How does a binder grip a surface where oily and charged side chains sit side by side? That is the problem posed by a mostly helical site on a STAS/SEC14 domain-containing protein from Maribacter. Covering a nonpolar group tends to favor binding, but taking water away from a neighboring charge is costly unless a polar partner replaces it.

The target sequence is: MGWKSEYNNVENIMELTLEGVMDFKTLTEAIFIIVESAKNHNTVKYLADCRLVMTEFGRGQIFELINRFFPEWDIPIGSIVSIIEPKDIDAKTKAEFYVYAVKKLGWDADIFPNRKRALEWLNKH

The starting binder, a nanobody of 122 residues, is: QVQLQESGGGLVQAGDSLRLSCTTSGSFTNKYTMGWFRQAPGEEREFGASINRHGRTNYADSVKGRFTISRDNAKNTVYLQMNSLKAEDTAVYYCAASLYFSPRRPEEYYYWGQGTQVTVSS

Predicted complex (target, then binder):
Amino acid sequence: MGWKSEYNNVENIMELTLEGVMDFKTLTEAIFIIVESAKNHNTVKYLADCRLVMTEFGRGQIFELINRFFPEWDIPIGSIVSIIEPKDIDAKTKAEFYVYAVKKLGWDADIFPNRKRALEWLNKH
Amino acid sequence: QVQLQESGGGLVQAGDSLRLSCTTSGSFTNKYTMGWFRQAPGEEREFGASINRHGRTNYADSVKGRFTISRDNAKNTVYLQMNSLKAEDTAVYYCAASLYFSPRRPEEYYYWGQGTQVTVSS
């Protein structure tokens, strides 16, 4: 249960892995930390591996994260986020809503069935 | 990880003032909402005060007007100035950190210090 992050210096991307039951508090911390690390490594590209995650938060909390927390954290407009889709259907629906919502803010984001496709898409940008 | 260390507790008389300090590891006071909680024996942790990364403060009704939270980001330190202390202020005081903007509940805080005892005698 939890999350981890690492900087992939070969691809110059931040990688986030989420697994287990994820609540809103833990999600906000994980994203804050990876965003701060991305700034330190001068990248706006993120790969999120969500295959093994289940969520204990709703669309309203995703909306709050994107519209209240992200501006307070000064996340660059034009961030590029590639998501490896969750196996859990409810979690997949939440990831799809996240992609929809950040695209409304002018970010580039998409969701993919596996790491290979997710990474290929991210590297084209 | 954020590490928090309180200091400045002690034994004082009712009516006295006391200033608590909470030093953080690294430059976290400008990124987190910092808060002070207190816990009397046999009680749950009670919210006292918070200051968010933009300087907005919140206080519990029981301490409003007597306690002032402030910070010095250059020193990575948060302060709680406690004036007009009363016996009911006797507790272990905890510094805490959150990414929420106006967190009042303990479960909204991510990191906690070990606590410092404040004892107010009549």
């Amino acid at each position: 249960m939890g999350w981890k992050s690492e900087y992939n210096n070969v691809e110059n991307i931040m990688e986030l892995t989420l697994e287990g039951v994820m609540d809103f508090k833990t999600l906000t911390e994980a994203i804050f930390i990876i965003v701060e690390s991305a700034k330190n490594h001068n990248t706006v590209k993120y790969l999120a591996d969500c295959r093994l995650v289940m969520t204990e938060f709703g669309r309203g909390q995703i909306f709050e994260l994107i519209n209240r927390f992200f501006p307070e954290w000064d996340i660059p407009i034009g961030s590029i986020v590639s998501i490896i889709e969750p196996k859990d259907i409810d979690a997949k629906t939440k990831a799809e809503f996240y992609v929809y919502a950040v695209k409304k803010l002018g970010w580039d984001a998409d969701i993919f069935p596996n790491r290979k496709r997710a990474l290929e898409w991210l590297n084209k940008h | 990880q954020v590490q928090l260390q309180e200091s400045g507790g002690g034994l004082v008389q009712a009516g006295d003032s006391l200033r608590l300090s909470c030093t953080t590891s690294g430059s976290f006071t400008n990124k987190y909402t910092m808060g002070w909680f207190r816990q009397a024996p046999g009680e749950e942790r009670e919210f006292g005060a918070s200051i968010n990364r933009h300087g907005r403060t919140n206080y519990a009704d029981s301490v409003k007007g007597r306690f002032t939270i402030s910070r010095d980001n250059a020193k990575n330190t948060v302060y709680l100035q406690m004036n007009s202390l009363k016996a009911e202020d006797t507790a272990v005081y905890y510094c805490a950190a959150s990414l929420y903007f106006s967190p009042r509940r303990p479960e909204e805080y991510y990191y906690w210090g070990q606590g410092t005892q404040v004892t107010v005698s009549s």

All structures and binding outcomes here are computed predictions, not measurements. Residues are numbered sequentially along each chain, not by an antibody scheme. Each mutant is compared with the parent sequence, meaning the best design so far.

At the start, the binder's CDR1 loop rests Lys31 and Tyr32 on target Phe32, and Lys31 forms a salt bridge with target Glu36. In CDR2, Arg53 and His54 hydrogen-bond to target Glu72. In CDR3, Leu99 lies against target Thr28, Glu29 and Phe32, while Phe101 meets target Phe69 and Glu72. Further along that loop, Glu107, Tyr109, Tyr110 and Tyr111 together hold target Lys25 and Glu29.

Would you expect L99P to help this binder engage the target?

Result: No, it is predicted to hinder engagement. Leu99 in CDR3 covers target Thr28, Glu29 and Phe32, whereas the proline mutant cannot be placed reliably on the target. Proline shortens the side chain and restricts the backbone, which the loop may not accommodate in this sequence. The parent sequence is unchanged.

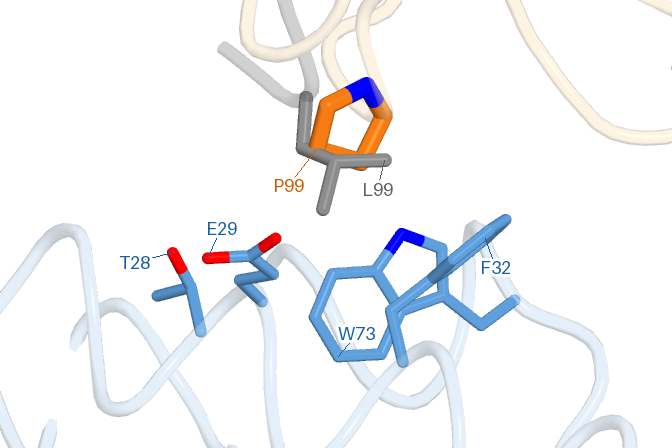
L99P beside target Thr28, Glu29, Phe32 and Trp73, with the old side chain gray, the new one orange and target residues blue. These views use one predicted model apiece and draw its polar contacts as dashes; a bond that most other predictions lack is treated as absent in the text.

Is it true that the F101L mutant binds more poorly than the parent sequence?

Result: Yes, its predicted binding is weaker. The Phe101 ring in CDR3 leans on target Phe69 and Glu72, and with leucine no dependable binding arrangement emerges. The starting interface may rely on that ring, though there are no new contacts to confirm this. The mutation is dropped.

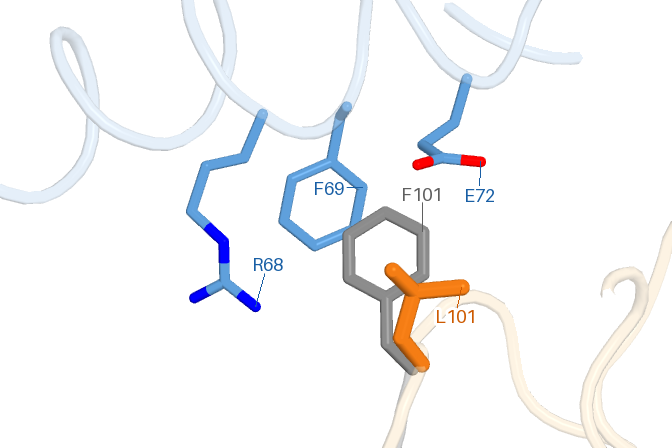
F101L laid onto the earlier design's pose, with target Arg68, Phe69 and Glu72.

Is the Y32L mutant a stronger binder?

Result: Yes, it is predicted to be stronger. Leucine in CDR1 touches target Phe32 as tyrosine does, but the surroundings shift. Target Glu36 trades its salt bridge with binder Lys31 for one with binder Arg53 and also meets binder Phe28, while binder Leu99 gains a backbone hydrogen bond to target Trp73. Hydrogen bonds from binder His54 and Glu107 are lost. The smaller side chain perhaps lets the loops settle more favorably. Y32L joins the parent sequence.

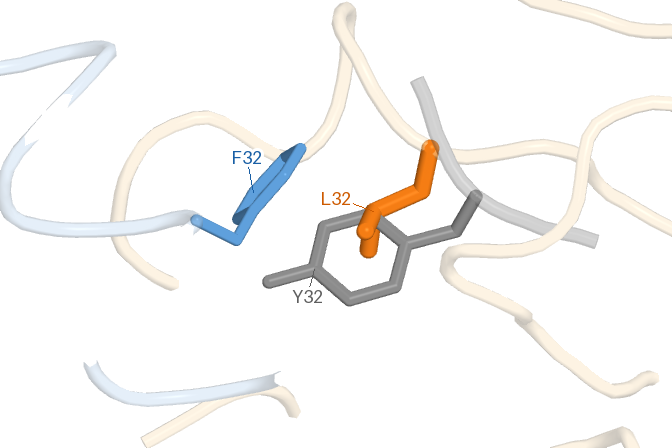
Y32L beside target Phe32.

With Leu32 in the binder, does F101L enhance binding?

Result: Yes, modelled binding improves. In this parent sequence, binder Phe101 contacts only target Glu72, through packing and a backbone hydrogen bond, and leucine keeps both. These contacts do not explain the gain, although a ring that has left target Phe69 may be easier to give up. Only Y32L separates this case from the earlier F101L mutant, so one mutation can reverse the effect of another. Leu101 is kept.

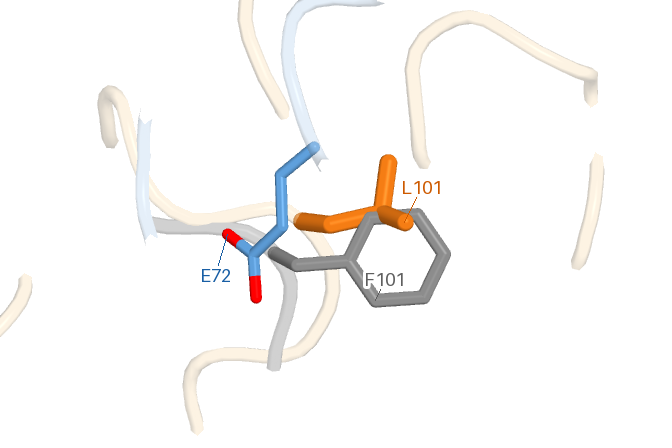
F101L beside target Glu72.

Does the F28T mutant gain or lose affinity?

Result: It loses a great deal of predicted affinity. Phe28 in CDR1 spreads across target Ile33, Glu36 and Ser37, whereas threonine only grazes target Phe32. A small polar side chain probably cannot replace a ring that spans neighboring turns of a helix. The binder keeps Phe28.

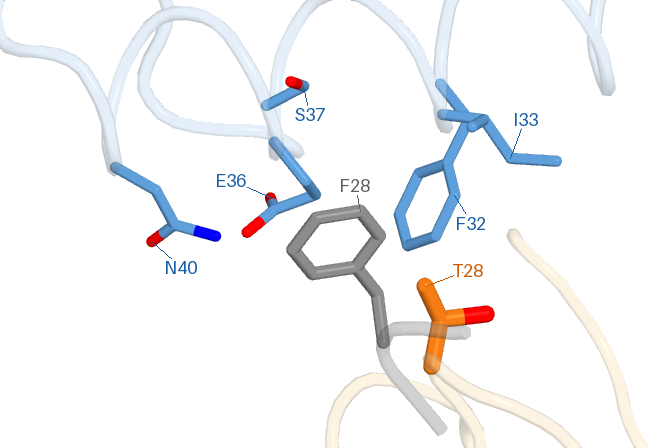
F28T with target Phe32, Ile33, Glu36, Ser37 and Asn40.

Would L101P disrupt binding?

Result: No, it is predicted to enhance binding. Binder Leu101 touches only target Glu72. Proline gives up the backbone hydrogen bond there but nestles against target Arg68, Phe69 and Glu72. Binder Phe28 also reaches target Phe32, and binder Asn52 and Arg53 gain hydrogen bonds, while a few other contacts lapse. Proline may hold CDR3 in a bend that fits this helix. Pro101 is carried forward.

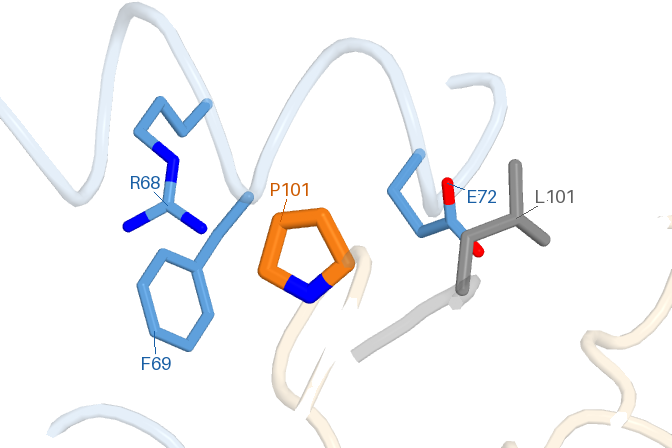
L101P with target Arg68, Phe69 and Glu72.

Would you expect Y110R to help the binder engage the target?

Result: No, predicted engagement seems unaffected. Tyr110 in CDR3 rests on target Lys25 and hydrogen-bonds to target Thr28. Arginine instead forms a salt bridge with target Glu29, while the backbone hydrogen bonds from binder Glu107 and Tyr109 to target Lys25 disappear. The gains and losses plausibly cancel, and the parent sequence stands.

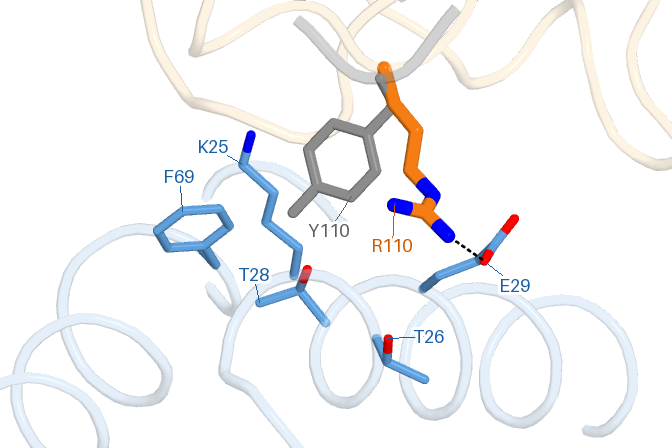
Y110R with target Lys25, Thr26, Thr28, Glu29 and Phe69.

Is it true that the Y111W mutant binds more poorly?

Result: No, computed binding is comparable. Tyr111 in CDR3 hydrogen-bonds to target Glu29, which tryptophan only brushes. Binder Lys31 and Arg53 also lose some contact. The tyrosine's hydrogen bond seems to contribute little, perhaps because water serves the glutamate equally well. The mutation is not kept.

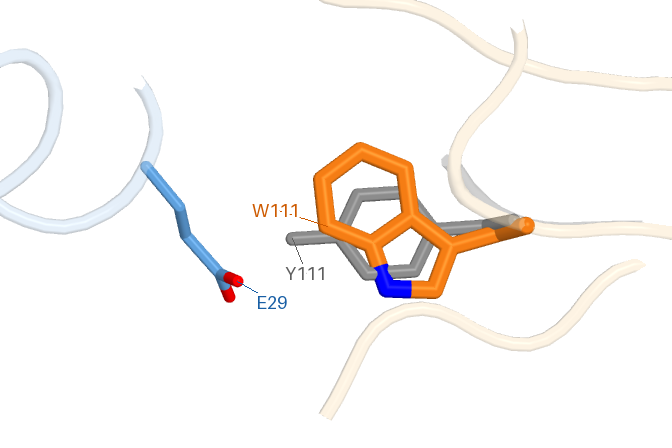
Y111W beside target Glu29.

Is the Y110N mutant a stronger binder?

Result: No, it is expected to bind about as well. Asparagine gives up binder Tyr110's hydrogen bond to target Thr28 and scarcely reaches target Lys25. Together with the arginine mutant, this suggests that the ring is dispensable here. With nothing gained, Tyr110 stays.

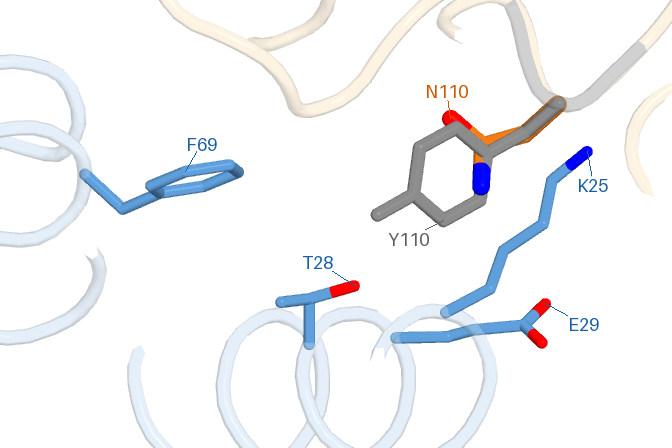
Y110N with target Lys25, Thr28, Glu29 and Phe69.

Does R53Y enhance binding?

Result: No, it sharply reduces predicted binding. Although close to the like charge of target Lys39, Arg53 in CDR2 forms salt bridges with target Glu36 and Asp74, lies on target Trp73 and hydrogen-bonds to its backbone. Tyrosine engages only target Glu72, and binder Asn52, His54 and Arg56 lose their polar contacts too. A neutral ring apparently cannot anchor the loop among these acidic residues. The binder retains Arg53.

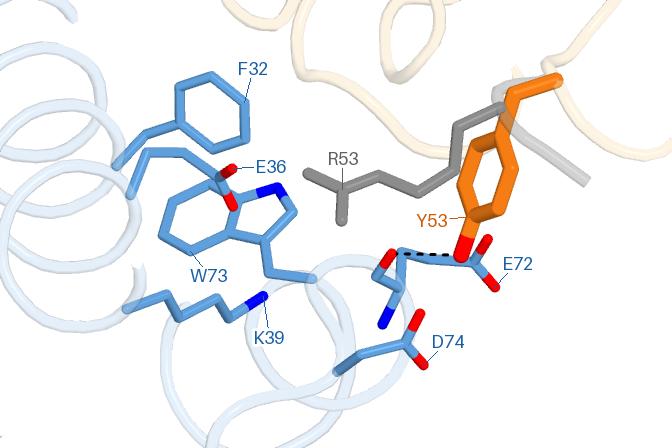
R53Y with target Glu36, Lys39, Glu72, Trp73 and Asp74.

Does the H54R mutant gain or lose affinity?

Result: Neither, as predicted affinity is conserved. His54 in CDR2 hydrogen-bonds to target Asp74, while arginine forms salt bridges with both that residue and target Glu72. However, binder Arg53 cedes its bridge with target Glu36 to binder Lys31, and binder Phe28 and Asn52 lose some contact. The added charge seems to redistribute interactions without a net benefit, and His54 remains.

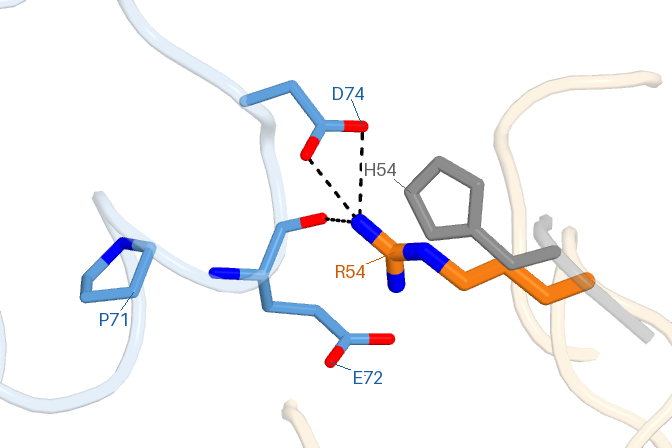
H54R with target Pro71, Glu72 and Asp74.

Would L99P disrupt binding now that the binder carries Leu32 and Pro101?

Result: No, it greatly enhances predicted binding. Proline keeps Leu99's contact with target Phe32 and its backbone hydrogen bond to target Trp73, but no longer packs against target Glu29 or Trp73. Among other shifts, binder Phe28 regains target Ser37, binder Tyr100 meets target Thr28, and binder Tyr110 moves its hydrogen bond to the backbone of target Lys25.

These exchanges alone do not explain so large a gain. Proline may stabilize a CDR3 shape that fits only after the earlier mutations, which would also account for its cost in the starting sequence. Which earlier mutation permits this is unresolved. Pro99 enters the parent sequence.

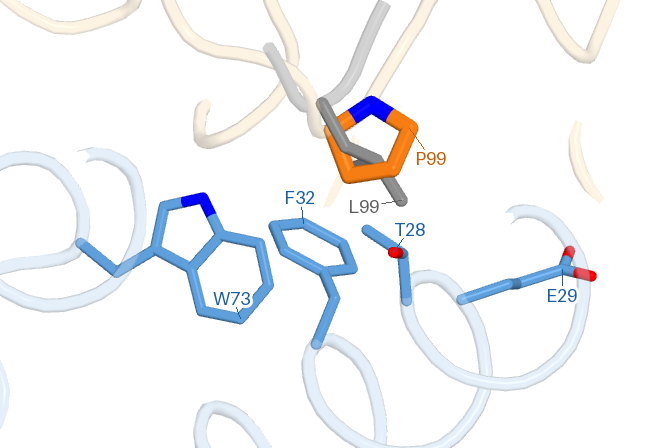
L99P with target Thr28, Glu29, Phe32 and Trp73.

Would you expect F28P to help engagement?

Result: No, it is predicted to hinder engagement. Binder Phe28 now covers target Phe32, Ile33, Glu36 and Ser37, of which proline reaches only Glu36. A restored hydrogen bond from binder Asn52 to target Glu72 does not appear to compensate. Like threonine, proline is probably too small for this patch, and it is set aside.

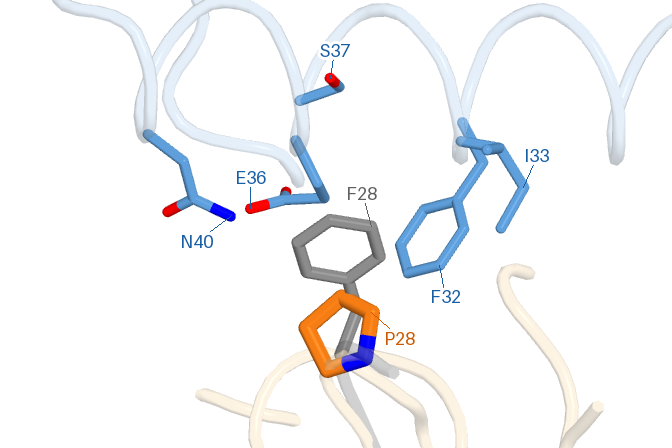
F28P with target Phe32, Ile33, Glu36, Ser37 and Asn40.

Is it true that the R53D mutant binds more poorly?

Result: Yes, modelled binding is far weaker. Binder Arg53 pairs with target Glu36 and holds target Trp73, whereas aspartate makes no lasting contact. The salt bridge from binder Arg56 to target Glu72 also goes. A short, negative side chain is likely repelled by the nearby acids. As with tyrosine, the loss points to a need for both reach and positive charge, so Arg53 stays.

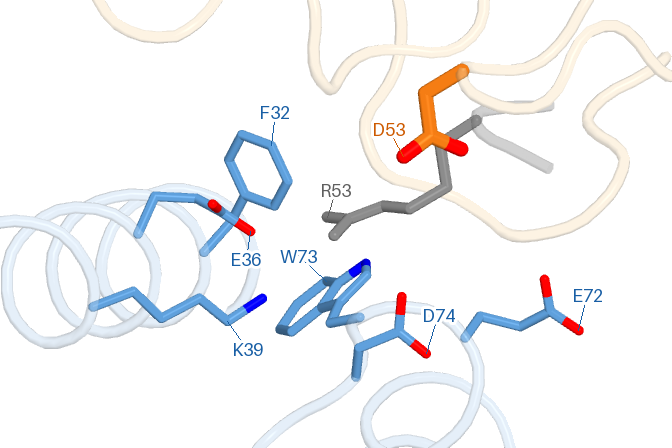
R53D with target Glu36, Lys39, Glu72, Trp73 and Asp74.

Is the N52I mutant a stronger binder?

Result: No, it is predicted to be much weaker. Asn52 in CDR2 only skims target Glu72, and isoleucine finds no stable partner, so direct contacts explain little. Further away, however, binder Phe28 loses its hold on target Ile33, Glu36 and Ser37. Asparagine may support a loop shape that the branched, nonpolar isoleucine upsets, with effects extending to CDR1. The mutation is discarded.

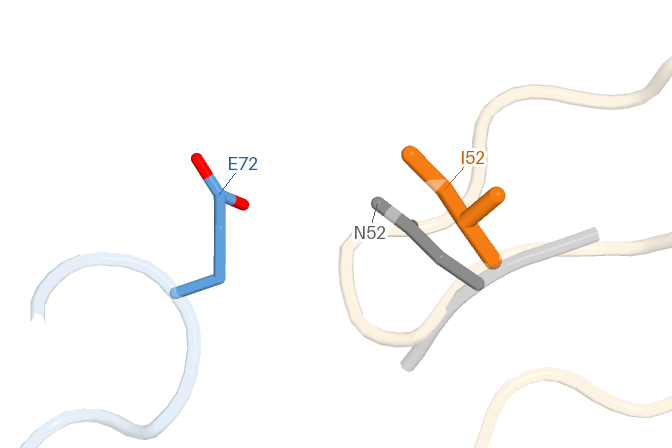
N52I beside target Glu72.

Does Y100N enhance binding?

Result: No, computed binding is essentially unaltered. Tyr100 in CDR3 sits against target Thr28 and Phe69. Asparagine keeps the Phe69 contact and hydrogen-bonds to target Arg68, as does binder Ser102, while binder Pro99 picks up packing with target Thr28 and Trp73. These additions may offset the missing ring. The parent sequence is unchanged.

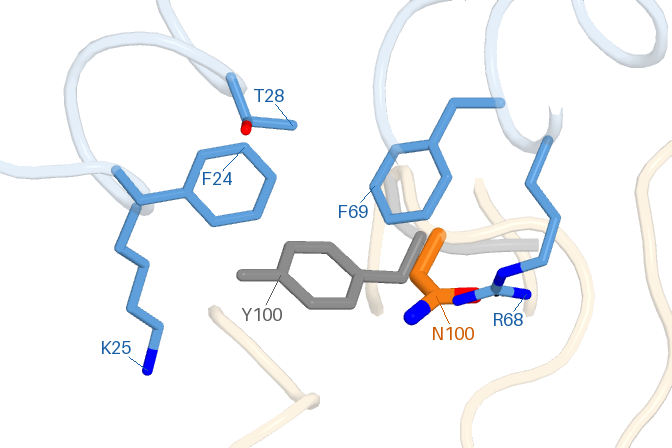
Y100N with target Phe24, Lys25, Thr28, Arg68 and Phe69.

Does the Y100W mutant gain or lose affinity?

Result: Neither, since predicted affinity stays about level. Tryptophan retains the tyrosine's contact with target Phe69 and exchanges target Thr28 for target Phe24. With both a smaller and a larger side chain accepted, binder position 100 looks tolerant of size. Tyr100 is retained.

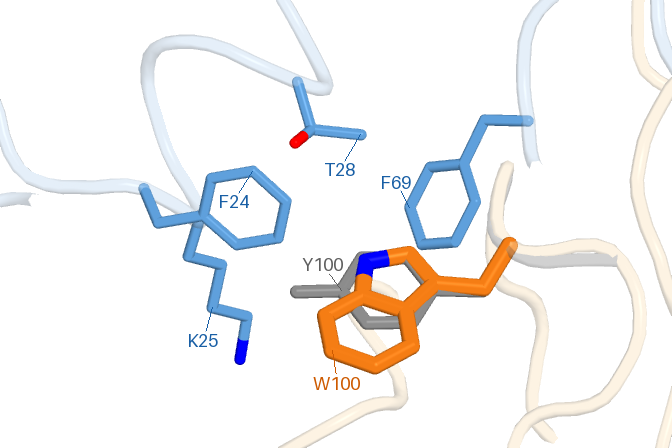
Y100W with target Phe24, Lys25, Thr28 and Phe69.

Would F28Y disrupt binding?

Result: No, modelled binding looks undisturbed. Tyrosine covers target Phe32, Ile33, Glu36 and Ser37 just as binder Phe28 does. Set beside the threonine and proline mutants, this suggests that the broad ring matters and the hydroxyl adds little. Phe28 stays.

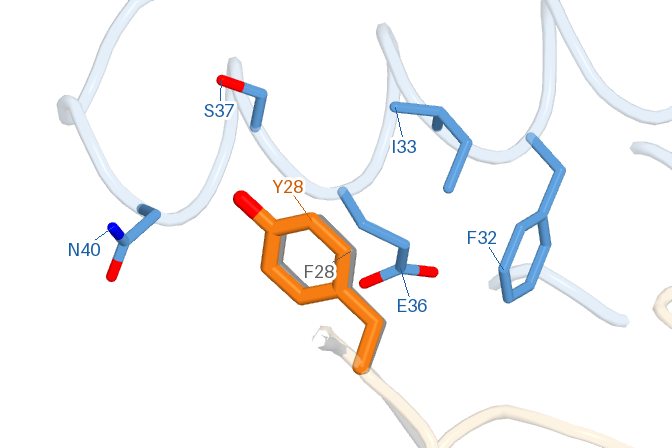
F28Y with target Phe32, Ile33, Glu36, Ser37 and Asn40.

The best design overall carries Y32L, L99P and F101P, the last reached by way of leucine. It is predicted to bind far better than the starting nanobody, and its interface is modelled with confidence.

Its sequence is: QVQLQESGGGLVQAGDSLRLSCTTSGSFTNKLTMGWFRQAPGEEREFGASINRHGRTNYADSVKGRFTISRDNAKNTVYLQMNSLKAEDTAVYYCAASPYPSPRRPEEYYYWGQGTQVTVSS

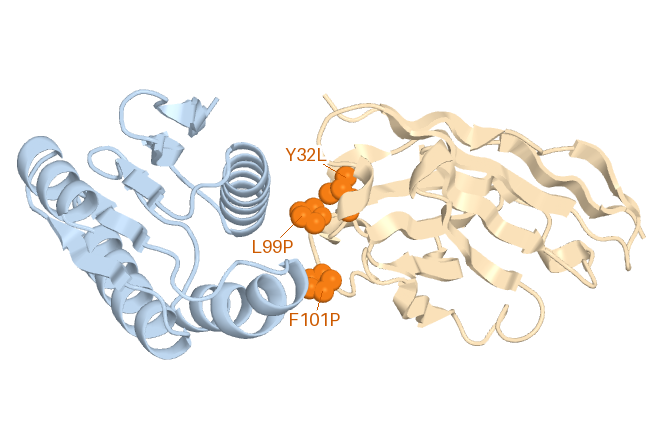
The final complex, with the target pale blue, the binder pale orange and the side chains that differ from the start as orange spheres.

For this target, the predictions favor a binder that covers the helical patch around target Phe32, using an aromatic ring at binder position 28 and leucine in preference to tyrosine at 32. They favor arginine at binder position 53 to engage target Glu36 and Trp73, with asparagine kept at 52 despite its slight direct contact. In CDR3 they favor proline at 101, against target Phe69 and Glu72, and proline at 99, against target Phe32, though the latter helps only in the sequence that already has Leu32 and Pro101.

Binder positions 54, 100, 110 and 111 accept the replacements tried, and new salt bridges from 54 or 110 bring no predicted gain. The changes to avoid, on these predictions, are a small side chain at binder position 28, a neutral ring or an acid at 53, isoleucine at 52, and L99P or F101L made alone in the starting sequence.